The target was a putative pterin-4-alpha-carbinolamine dehydratase from Alphaproteobacteria.

Target sequence: MTNNNSVKLKNIEIKKLVSHLNGWTLDQEYKAIIKSFVFKDFEEAFSWMISISSIAEEMNHHPEWKNVYNKVDVLLSTHDVLGLTKKDFLLAKLMDKEFEK

Starting minibinder sequence: SLVERYLRTLIKFSAQALKNGIAHFKKKGLSPKQIEKEIKKYIRWFIRFFKKYIKFLGKKSGNISKKLARNSIKKLIKALNQVYKDWLKEVAKQ

Computed backbone of the complex, before any changes:
């Protein structure tokens, strides 16, 4: 039985899912979604990253990200399928939800 | 264990965050003395935060041994101090 969260998404599904996200950019090859999160200071940025790390570990799905002071640049993709899966969009939503707290 | 691997990953992220922070302060024009002050702030903050985070993980996943917690903090301090030492070498070349 196929796990739908780990299946490579078709481009039309990706466009639909991205349109429901706020502030995420789809790369030209439809392989990744990208967002920069800007925080008040380093402490808030890193605290958010730790919270997301716990979620990512539970999902067994981890972002590519870079923190520079109060900014976190995030790239989400599913390497195993060379593209995007529902896990990428789920993690994106959880990142946004945690950011809005 | 899974917790040990997770803590090692976070230690690597902390060291990289400090490296990125140093590059950021250099780009903003901070002097070496100002950057050193920021490095020390980062290190103190990381240690305090990691202690709180290990406590959080202990509550969530059950008991985390005092030995694991202490060794993780030691590894964090070692990794952060290495970034600081590398920066000192860089400043000395100028």
């Amino acid at each position: 039985m196929t796990n739908n969260n780990s299946v490579k998404l078709k481009n039309i599904e990706i466009k639909k899912l991205v349109s429901h996200l706020n502030g995420w950019t789809l790369d030209q090859e439809y392989k990744a979604i990208i967002k920069s999160f800007v925080f008040k200071d380093f402490e808030e940025a890193f605290s958010w990253m730790i919270s997301i790390s716990s979620i990512a570990e539970e999902m067994n799905h981890h972002p590519e990200w870079k923190n520079v002071y109060n900014k976190v640049d995030v790239l989400l993709s599913t390497h195993d399928v060379l593209g995007l899966t529902k896990k990428d969009f789920l993690l994106a939503k959880l990142m946004d939800k945690e950011f809005e707290k | 264990s899974l917790v040990e691997r997770y803590l090692r990953t976070l230690i690597k992220f902390s060291a990289q965050a400090l490296k990125n922070g140093i590059a950021h302060f250099k780009k903003k024009g901070l002097s070496p003395k100002q950057i050193e002050k920021e490095i020390k702030k980062y290190i103190r903050w990381f240690i305090r935060f990691f202690k709180k985070y290990i406590k959080f993980l202990g509550k969530k996943s059950g008991n985390i041994s005092k030995k694991l917690a202490r060794n993780s903090i030691k590894k964090l301090i070692k990794a952060l101090n290495q970034v600081y030492k590398d920066w000192l070498k860089e400043v000395a070349k100028q």

All structures and effects on binding described here came from computational prediction, not from laboratory measurement.

## Design 1: position 46

The binder with leucine in place of Phe46 was predicted to bind far more avidly than the starting sequence, the initial template. Both side chains, on the binder's second helix, lay against target Phe42 and Phe46. The smaller leucine may have let the surfaces settle together, since binder Ala17 now reached target Phe42 and binder Tyr42 reached target Tyr69. This design became the template.

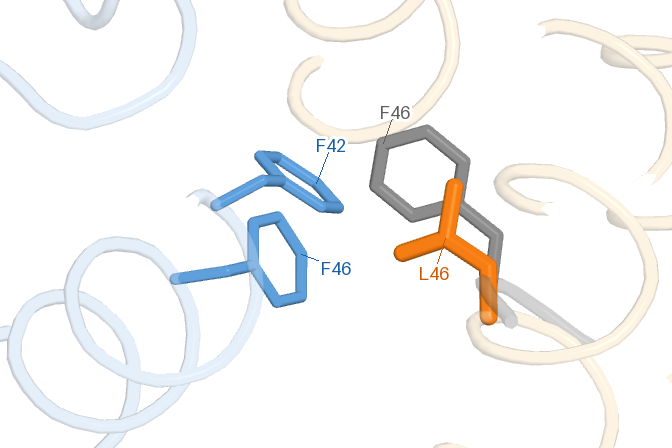
Leucine in place of binder Phe46 beside target Phe42 and Phe46, with the old side chain gray, the new one orange and target residues blue. Here and below, any dashes link polar atoms that lie close in one sampled model; the text goes by what most predictions agree on, which may be fewer bonds.

## Design 2: positions 10, 46 and 53

With methionine in place of Leu10, valine in place of Leu46 and phenylalanine in place of Tyr53, the modelled complex seemed much more loosely bound. In the template, Leu10 and Tyr53 met target Ile50, and Leu46 met target Phe42 and Phe46. The variant could not be placed reliably, leaving the cause unresolved.

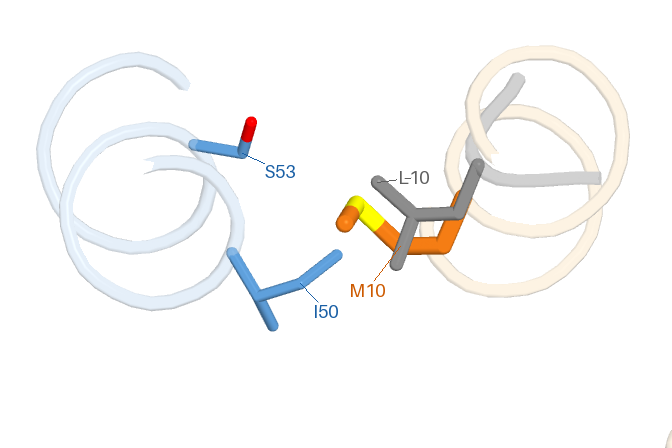
Methionine in place of binder Leu10, near target Ile50 and Ser53.

## Design 3: position 13

Tryptophan in place of Phe13 was predicted to be beneficial. On the binder's first helix, phenylalanine had contacted target Phe46 and Met49, whereas the larger indole rested against target Ser53 and Trp65, perhaps profiting from an aromatic neighbor. Binder Tyr6 also gained a hydrogen bond to target Ser53, and binder Lys60 a salt bridge to target Glu58. The substitution was carried forward.

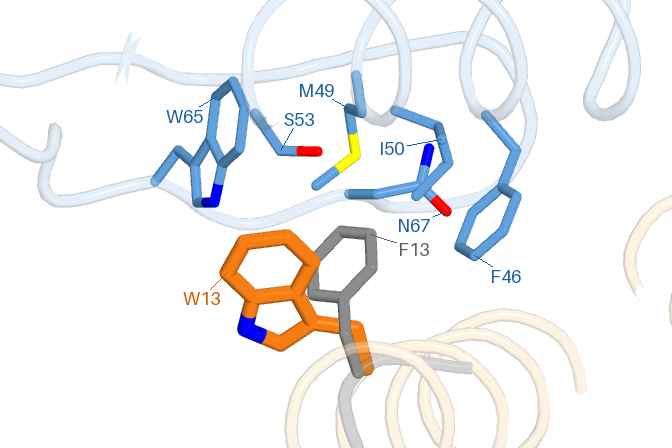
Tryptophan in place of binder Phe13, among target Phe46, Met49, Ser53 and Trp65.

## Design 4: positions 6, 13 and 46

For lysine in place of Tyr6, leucine in place of Trp13 and phenylalanine in place of Leu46, predicted affinity was lower than the template's. Lys6 exchanged a hydrogen bond to target Ser53 for one to Ser54 and a salt bridge to Glu58. Leu13 met target Phe46 and Ile50 instead of Ser53 and Trp65. Position 46 kept its partners, but Design 1 suggested that the returning phenylalanine carried a cost.

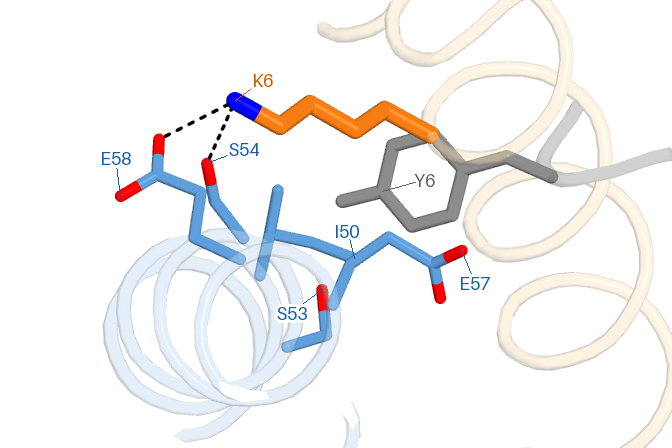
Lysine in place of binder Tyr6, near target Ser53, Ser54, Glu57 and Glu58.

## Design 5: position 42

The binder with phenylalanine in place of Tyr42 was expected to bind far less avidly than the template. Without its hydroxyl, this second-helix ring still touched target Phe42 but no longer reached target Tyr69. The hydroxyl thus appeared important, although the contacts did not fully explain so large an effect.

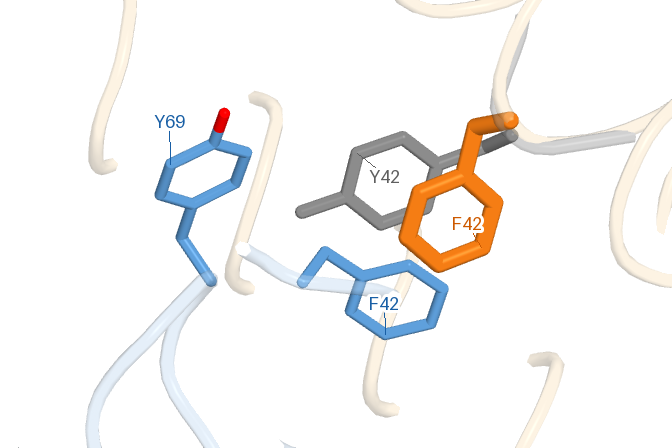
Phenylalanine in place of binder Tyr42, with target Phe42 and Tyr69.

## Design 6: positions 6, 13 and 46

With leucine in place of both Tyr6 and Trp13, and phenylalanine in place of Leu46, the modelled complex seemed more loosely bound. Leu6 stayed against target Glu57 but could not hydrogen-bond to Ser53, and Leu13 met only target Phe46. Binder Lys60 also lost its salt bridge. These losses and the bulkier ring at binder position 46 may all have contributed.

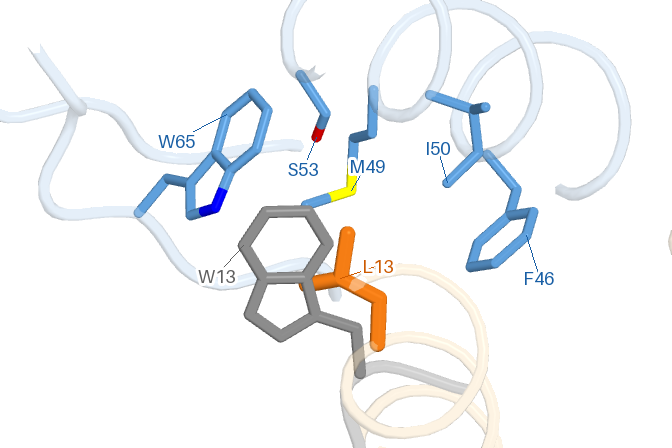
Leucine in place of binder Trp13, near target Phe46, Ser53 and Trp65.

## Design 7: positions 6, 10 and 13

Lysine in place of Tyr6, alanine in place of Leu10 and leucine in place of Trp13 were together predicted to be beneficial. Lys6 gave up tyrosine's hydrogen bond to target Ser53, bonded to Ser54 and paired with Glu58, a suitable match for this acidic patch. Ala10, like the leucine before it, only grazed the target. Leu13 left target Ser53 and nestled among the nonpolar Phe46, Met49, Ile50 and Trp65.

Binder Leu2 and Arg5 also engaged the acidic patch, while Lys60 lost its salt bridge and Tyr42 its contact with target Tyr69. Design 4 had shared Lys6 and Leu13, so the difference lay in Ala10, Leu46 or both. All three substitutions entered the template.

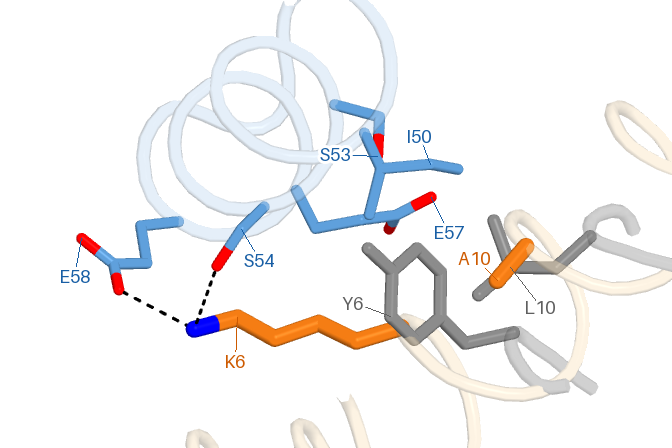
Lysine in place of binder Tyr6 and alanine in place of Leu10, near target Ile50, Ser54, Glu57 and Glu58.

## Design 8: position 46

Valine in place of Leu46 gave lower computed affinity than the template. The shorter side chain reached target Phe42 but not Phe46, and binder Leu13 lost touch with target Phe46 and Met49. Leucine apparently offered the reach that valine lacked without the bulk of phenylalanine.

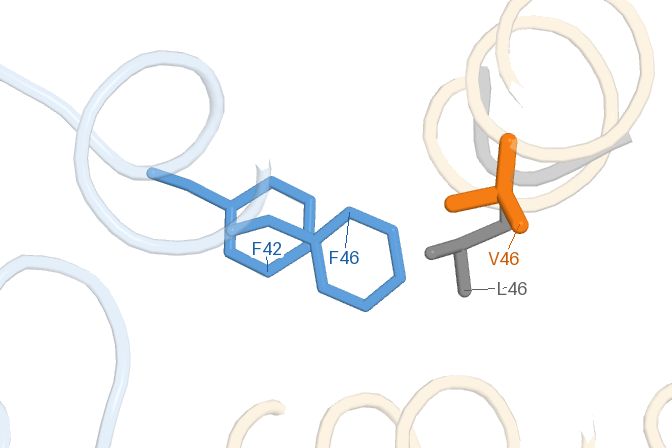
Valine in place of binder Leu46, beside target Phe42 and Phe46.

## Design 9: positions 14, 17 and 24

The binder with valine in place of Ser14, tyrosine in place of Ala17 and isoleucine in place of His24 was predicted to bind far less avidly. No dependable arrangement of the complex emerged. In the template, Ser14 brushed target Phe46, Ala17 sat against target Phe42 and Phe46, and His24 met target Val68 and Tyr69. Tyrosine may have overfilled the alanine's space, but was not tested alone.

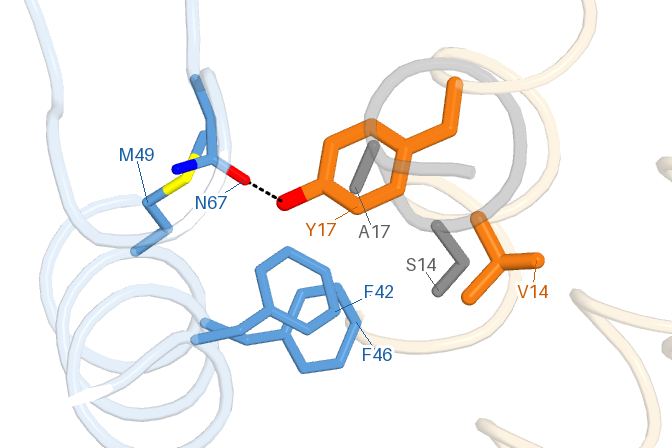
Tyrosine in place of binder Ala17 and valine in place of Ser14, near target Phe42, Phe46, Met49 and Asn67.

## Design 10: positions 6, 14 and 53

With aspartate in place of Lys6, alanine in place of Ser14 and glutamine in place of Tyr53, the modelled complex seemed much more loosely bound. Asp6 lost lysine's bonds to target Ser54 and Glu58 and brought a negative charge close to Glu57, while binder Leu2 left both glutamates. Ala14 settled against target Phe46 and Gln53 still met target Ile50, making repulsion a plausible, though unisolated, cause.

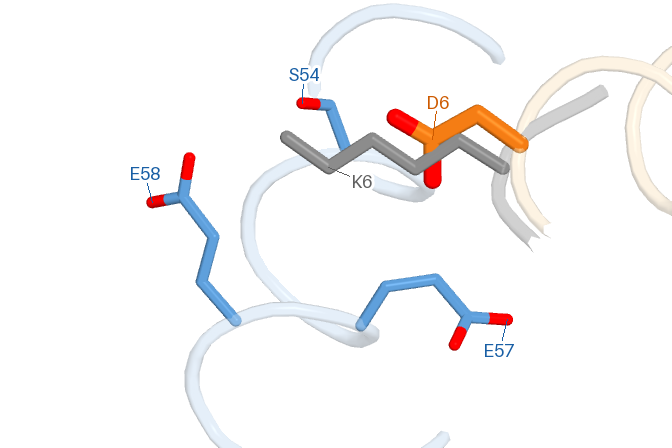
Aspartate in place of binder Lys6, near target Ser54, Glu57 and Glu58.

## Design 11: positions 9, 45 and 46

Isoleucine in place of Thr9, with phenylalanine in place of both Trp45 and Leu46, was predicted to be detrimental. Ile9 and Phe45 remained in contact but could not form the earlier hydrogen bonds to target Glu57 and Glu43, respectively. Binder Phe46 kept leucine's partners, yet probably contributed to the decline, given Design 1.

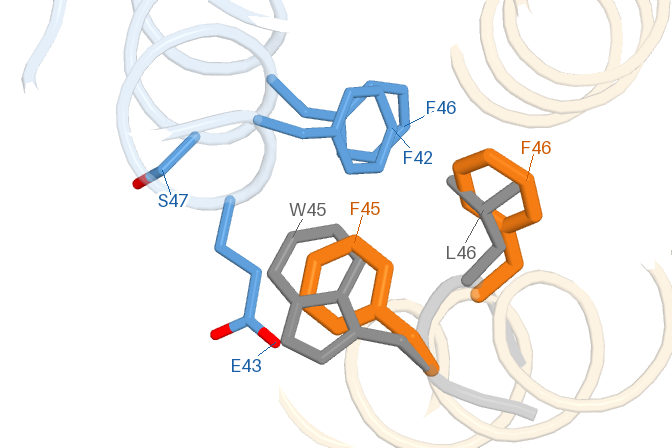
Phenylalanine in place of binder Trp45 and Leu46, with target Phe42, Glu43 and Phe46.

## Design 12: positions 6, 14 and 42

For serine in place of Lys6, valine in place of Ser14 and alanine in place of Tyr42, predicted affinity was far lower. Ser6 lost the bonds to target Ser54 and Glu58 and only skimmed Glu57, while Ala42 no longer reached target Phe42. Closer contact between Val14 and target Phe46 apparently did not compensate. Design 5 pointed to the missing tyrosine as one likely cause.

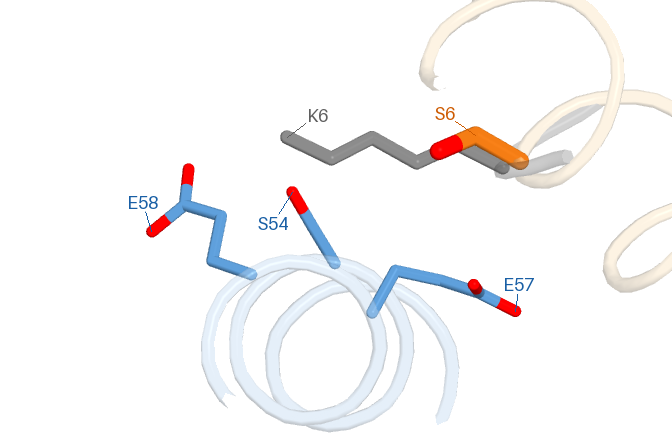
Serine in place of binder Lys6, near target Ser54, Glu57 and Glu58.

## Design 13: positions 2, 20 and 49

The binder with tyrosine in place of Leu2, aspartate in place of Asn20 and methionine in place of Phe49 was expected to bind far less avidly. Leu2 had touched target Glu57 and Glu58, Asn20 had hydrogen-bonded to the backbone of target Asn67, and Phe49 had covered target Phe46, Ser47 and Ile50. The variant's placement was too uncertain to show which change mattered.

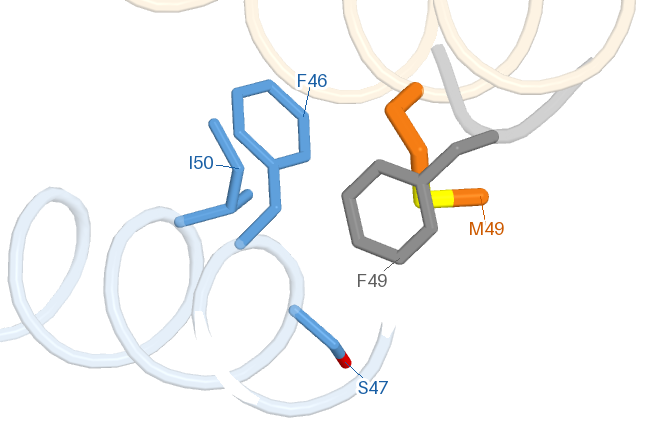
Methionine in place of binder Phe49, near target Phe46, Ser47 and Ile50.

## Design 14: position 45

With phenylalanine in place of Trp45, the modelled complex seemed about as tightly bound as the template. The smaller ring still lay against target Phe42, Glu43 and Phe46, so tryptophan's hydrogen bond to Glu43 appeared dispensable. The template kept Trp45.

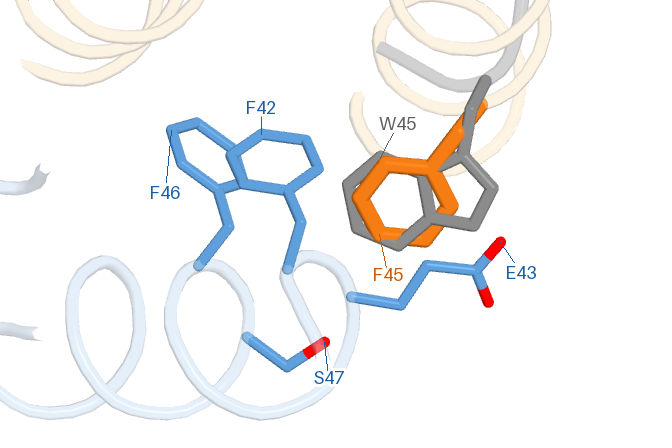
Phenylalanine in place of binder Trp45, beside target Phe42, Glu43 and Phe46.

## Design 15: position 6

Methionine in place of Lys6 was predicted to be largely inconsequential. It lost the hydrogen bond and salt bridge but still ran along target Ser54, Glu57 and Glu58, suggesting that a long side chain could serve here without a positive charge. Lys6 was retained.

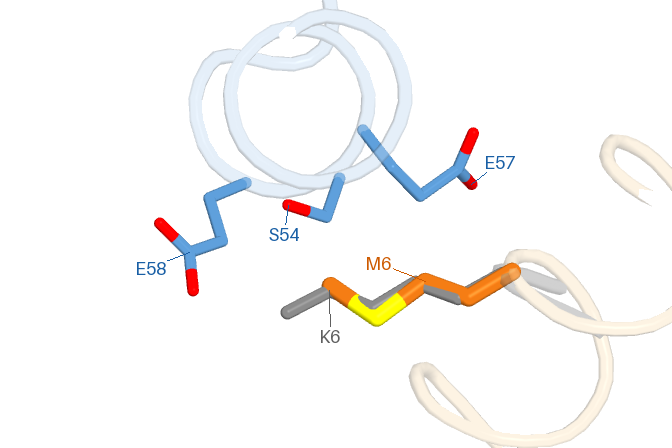
Methionine in place of binder Lys6, near target Ser54, Glu57 and Glu58.

## Design 16: positions 6, 24 and 45

For isoleucine in place of Lys6, tyrosine in place of His24 and phenylalanine in place of Trp45, computed affinity was similar to the template's. Ile6 lost target Glu58 but still touched Ser54 and Glu57, Tyr24 preserved contact with target Val68 and Tyr69, and Phe45 behaved as in Design 14. The remaining packing apparently sufficed without the polar bonds. The template was unchanged.

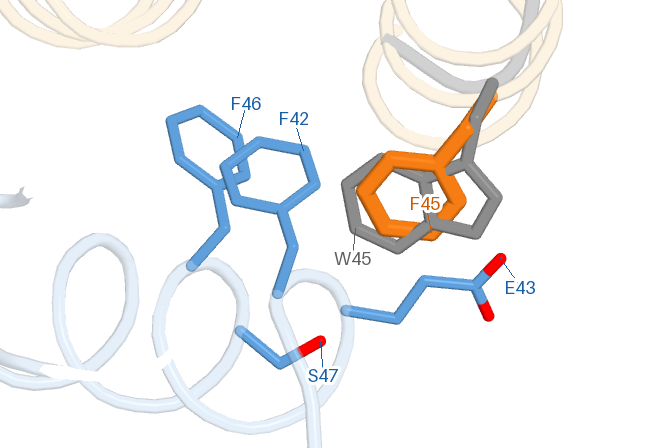
Phenylalanine in place of binder Trp45, with target Phe42, Glu43, Phe46 and Ser47.

## Design 17: positions 2, 6 and 13

The binder with histidine in place of Leu2, arginine in place of Lys6 and lysine in place of Leu13 was predicted to bind far less avidly. It could not be positioned with confidence. Leu2 and Lys6 had faced the target's acidic patch, whereas Leu13 had occupied a hydrophobic site. Burying a charge there was a plausible cause, inseparable from the other substitutions.

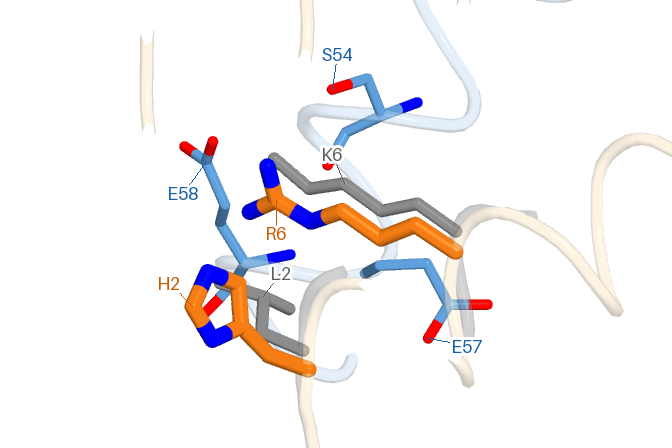
Arginine in place of binder Lys6 and histidine in place of Leu2, overlaid on the template's pose near target Ser54, Glu57 and Glu58.

## Design 18: position 49

With glutamine in place of Phe49, the modelled complex seemed much more loosely bound, and no reliable binding geometry was found. The ring had covered target Phe46, Ser47 and Ile50, a mostly nonpolar surface that a polar amide presumably suited poorly.

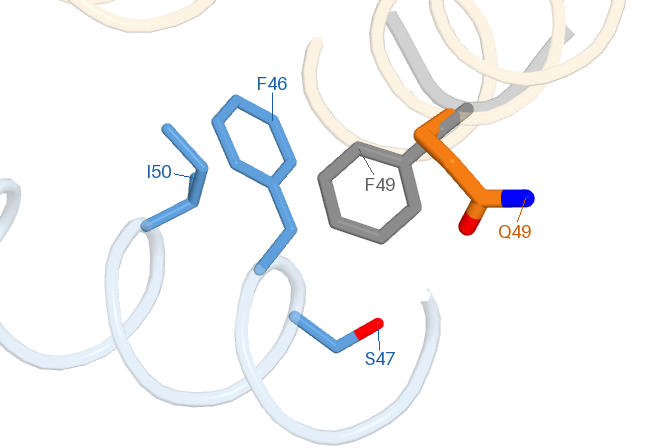
Glutamine in place of binder Phe49, overlaid on the template's pose near target Phe46, Ser47 and Ile50.

## Final design and target preferences

Design 7 was the best overall, with predicted binding far better than that of the starting sequence. It carried lysine in place of Tyr6, alanine in place of Leu10, and leucine in place of both Phe13 and Phe46.

Final sequence: SLVERKLRTAIKLSAQALKNGIAHFKKKGLSPKQIEKEIKKYIRWLIRFFKKYIKFLGKKSGNISKKLARNSIKKLIKALNQVYKDWLKEVAKQ

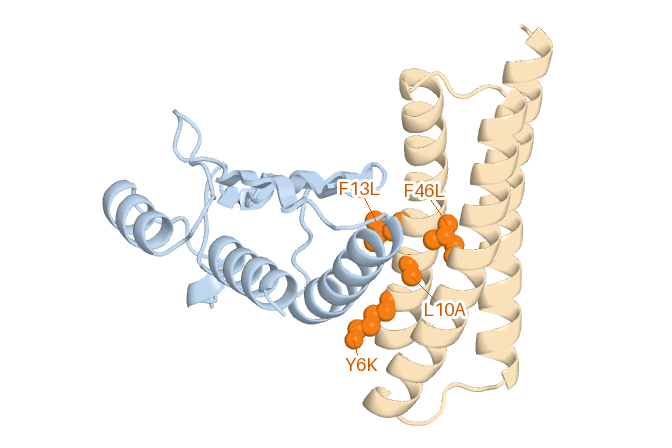
The final complex, with the target pale blue, the binder pale orange and side chains that differ from the start as orange spheres.

The predictions favored a closely fitted hydrophobic face over target Phe42, Phe46, Met49 and Ile50. Single substitutions gave the clearest preferences in the binder: leucine over phenylalanine or valine at 46, tyrosine over phenylalanine at 42, and phenylalanine over glutamine at 49. Tryptophan or phenylalanine served at 45. Position 13 suited tryptophan, or leucine alongside Lys6 and Ala10.

At the edges, the models favored lysine or methionine at binder position 6, along target Ser54, Glu57 and Glu58, and accepted histidine or tyrosine at 24, against target Val68 and Tyr69. On the weaker evidence of combined substitutions, they argued against an acidic or very short side chain at binder position 6, a charge at 13 and bulk at 17.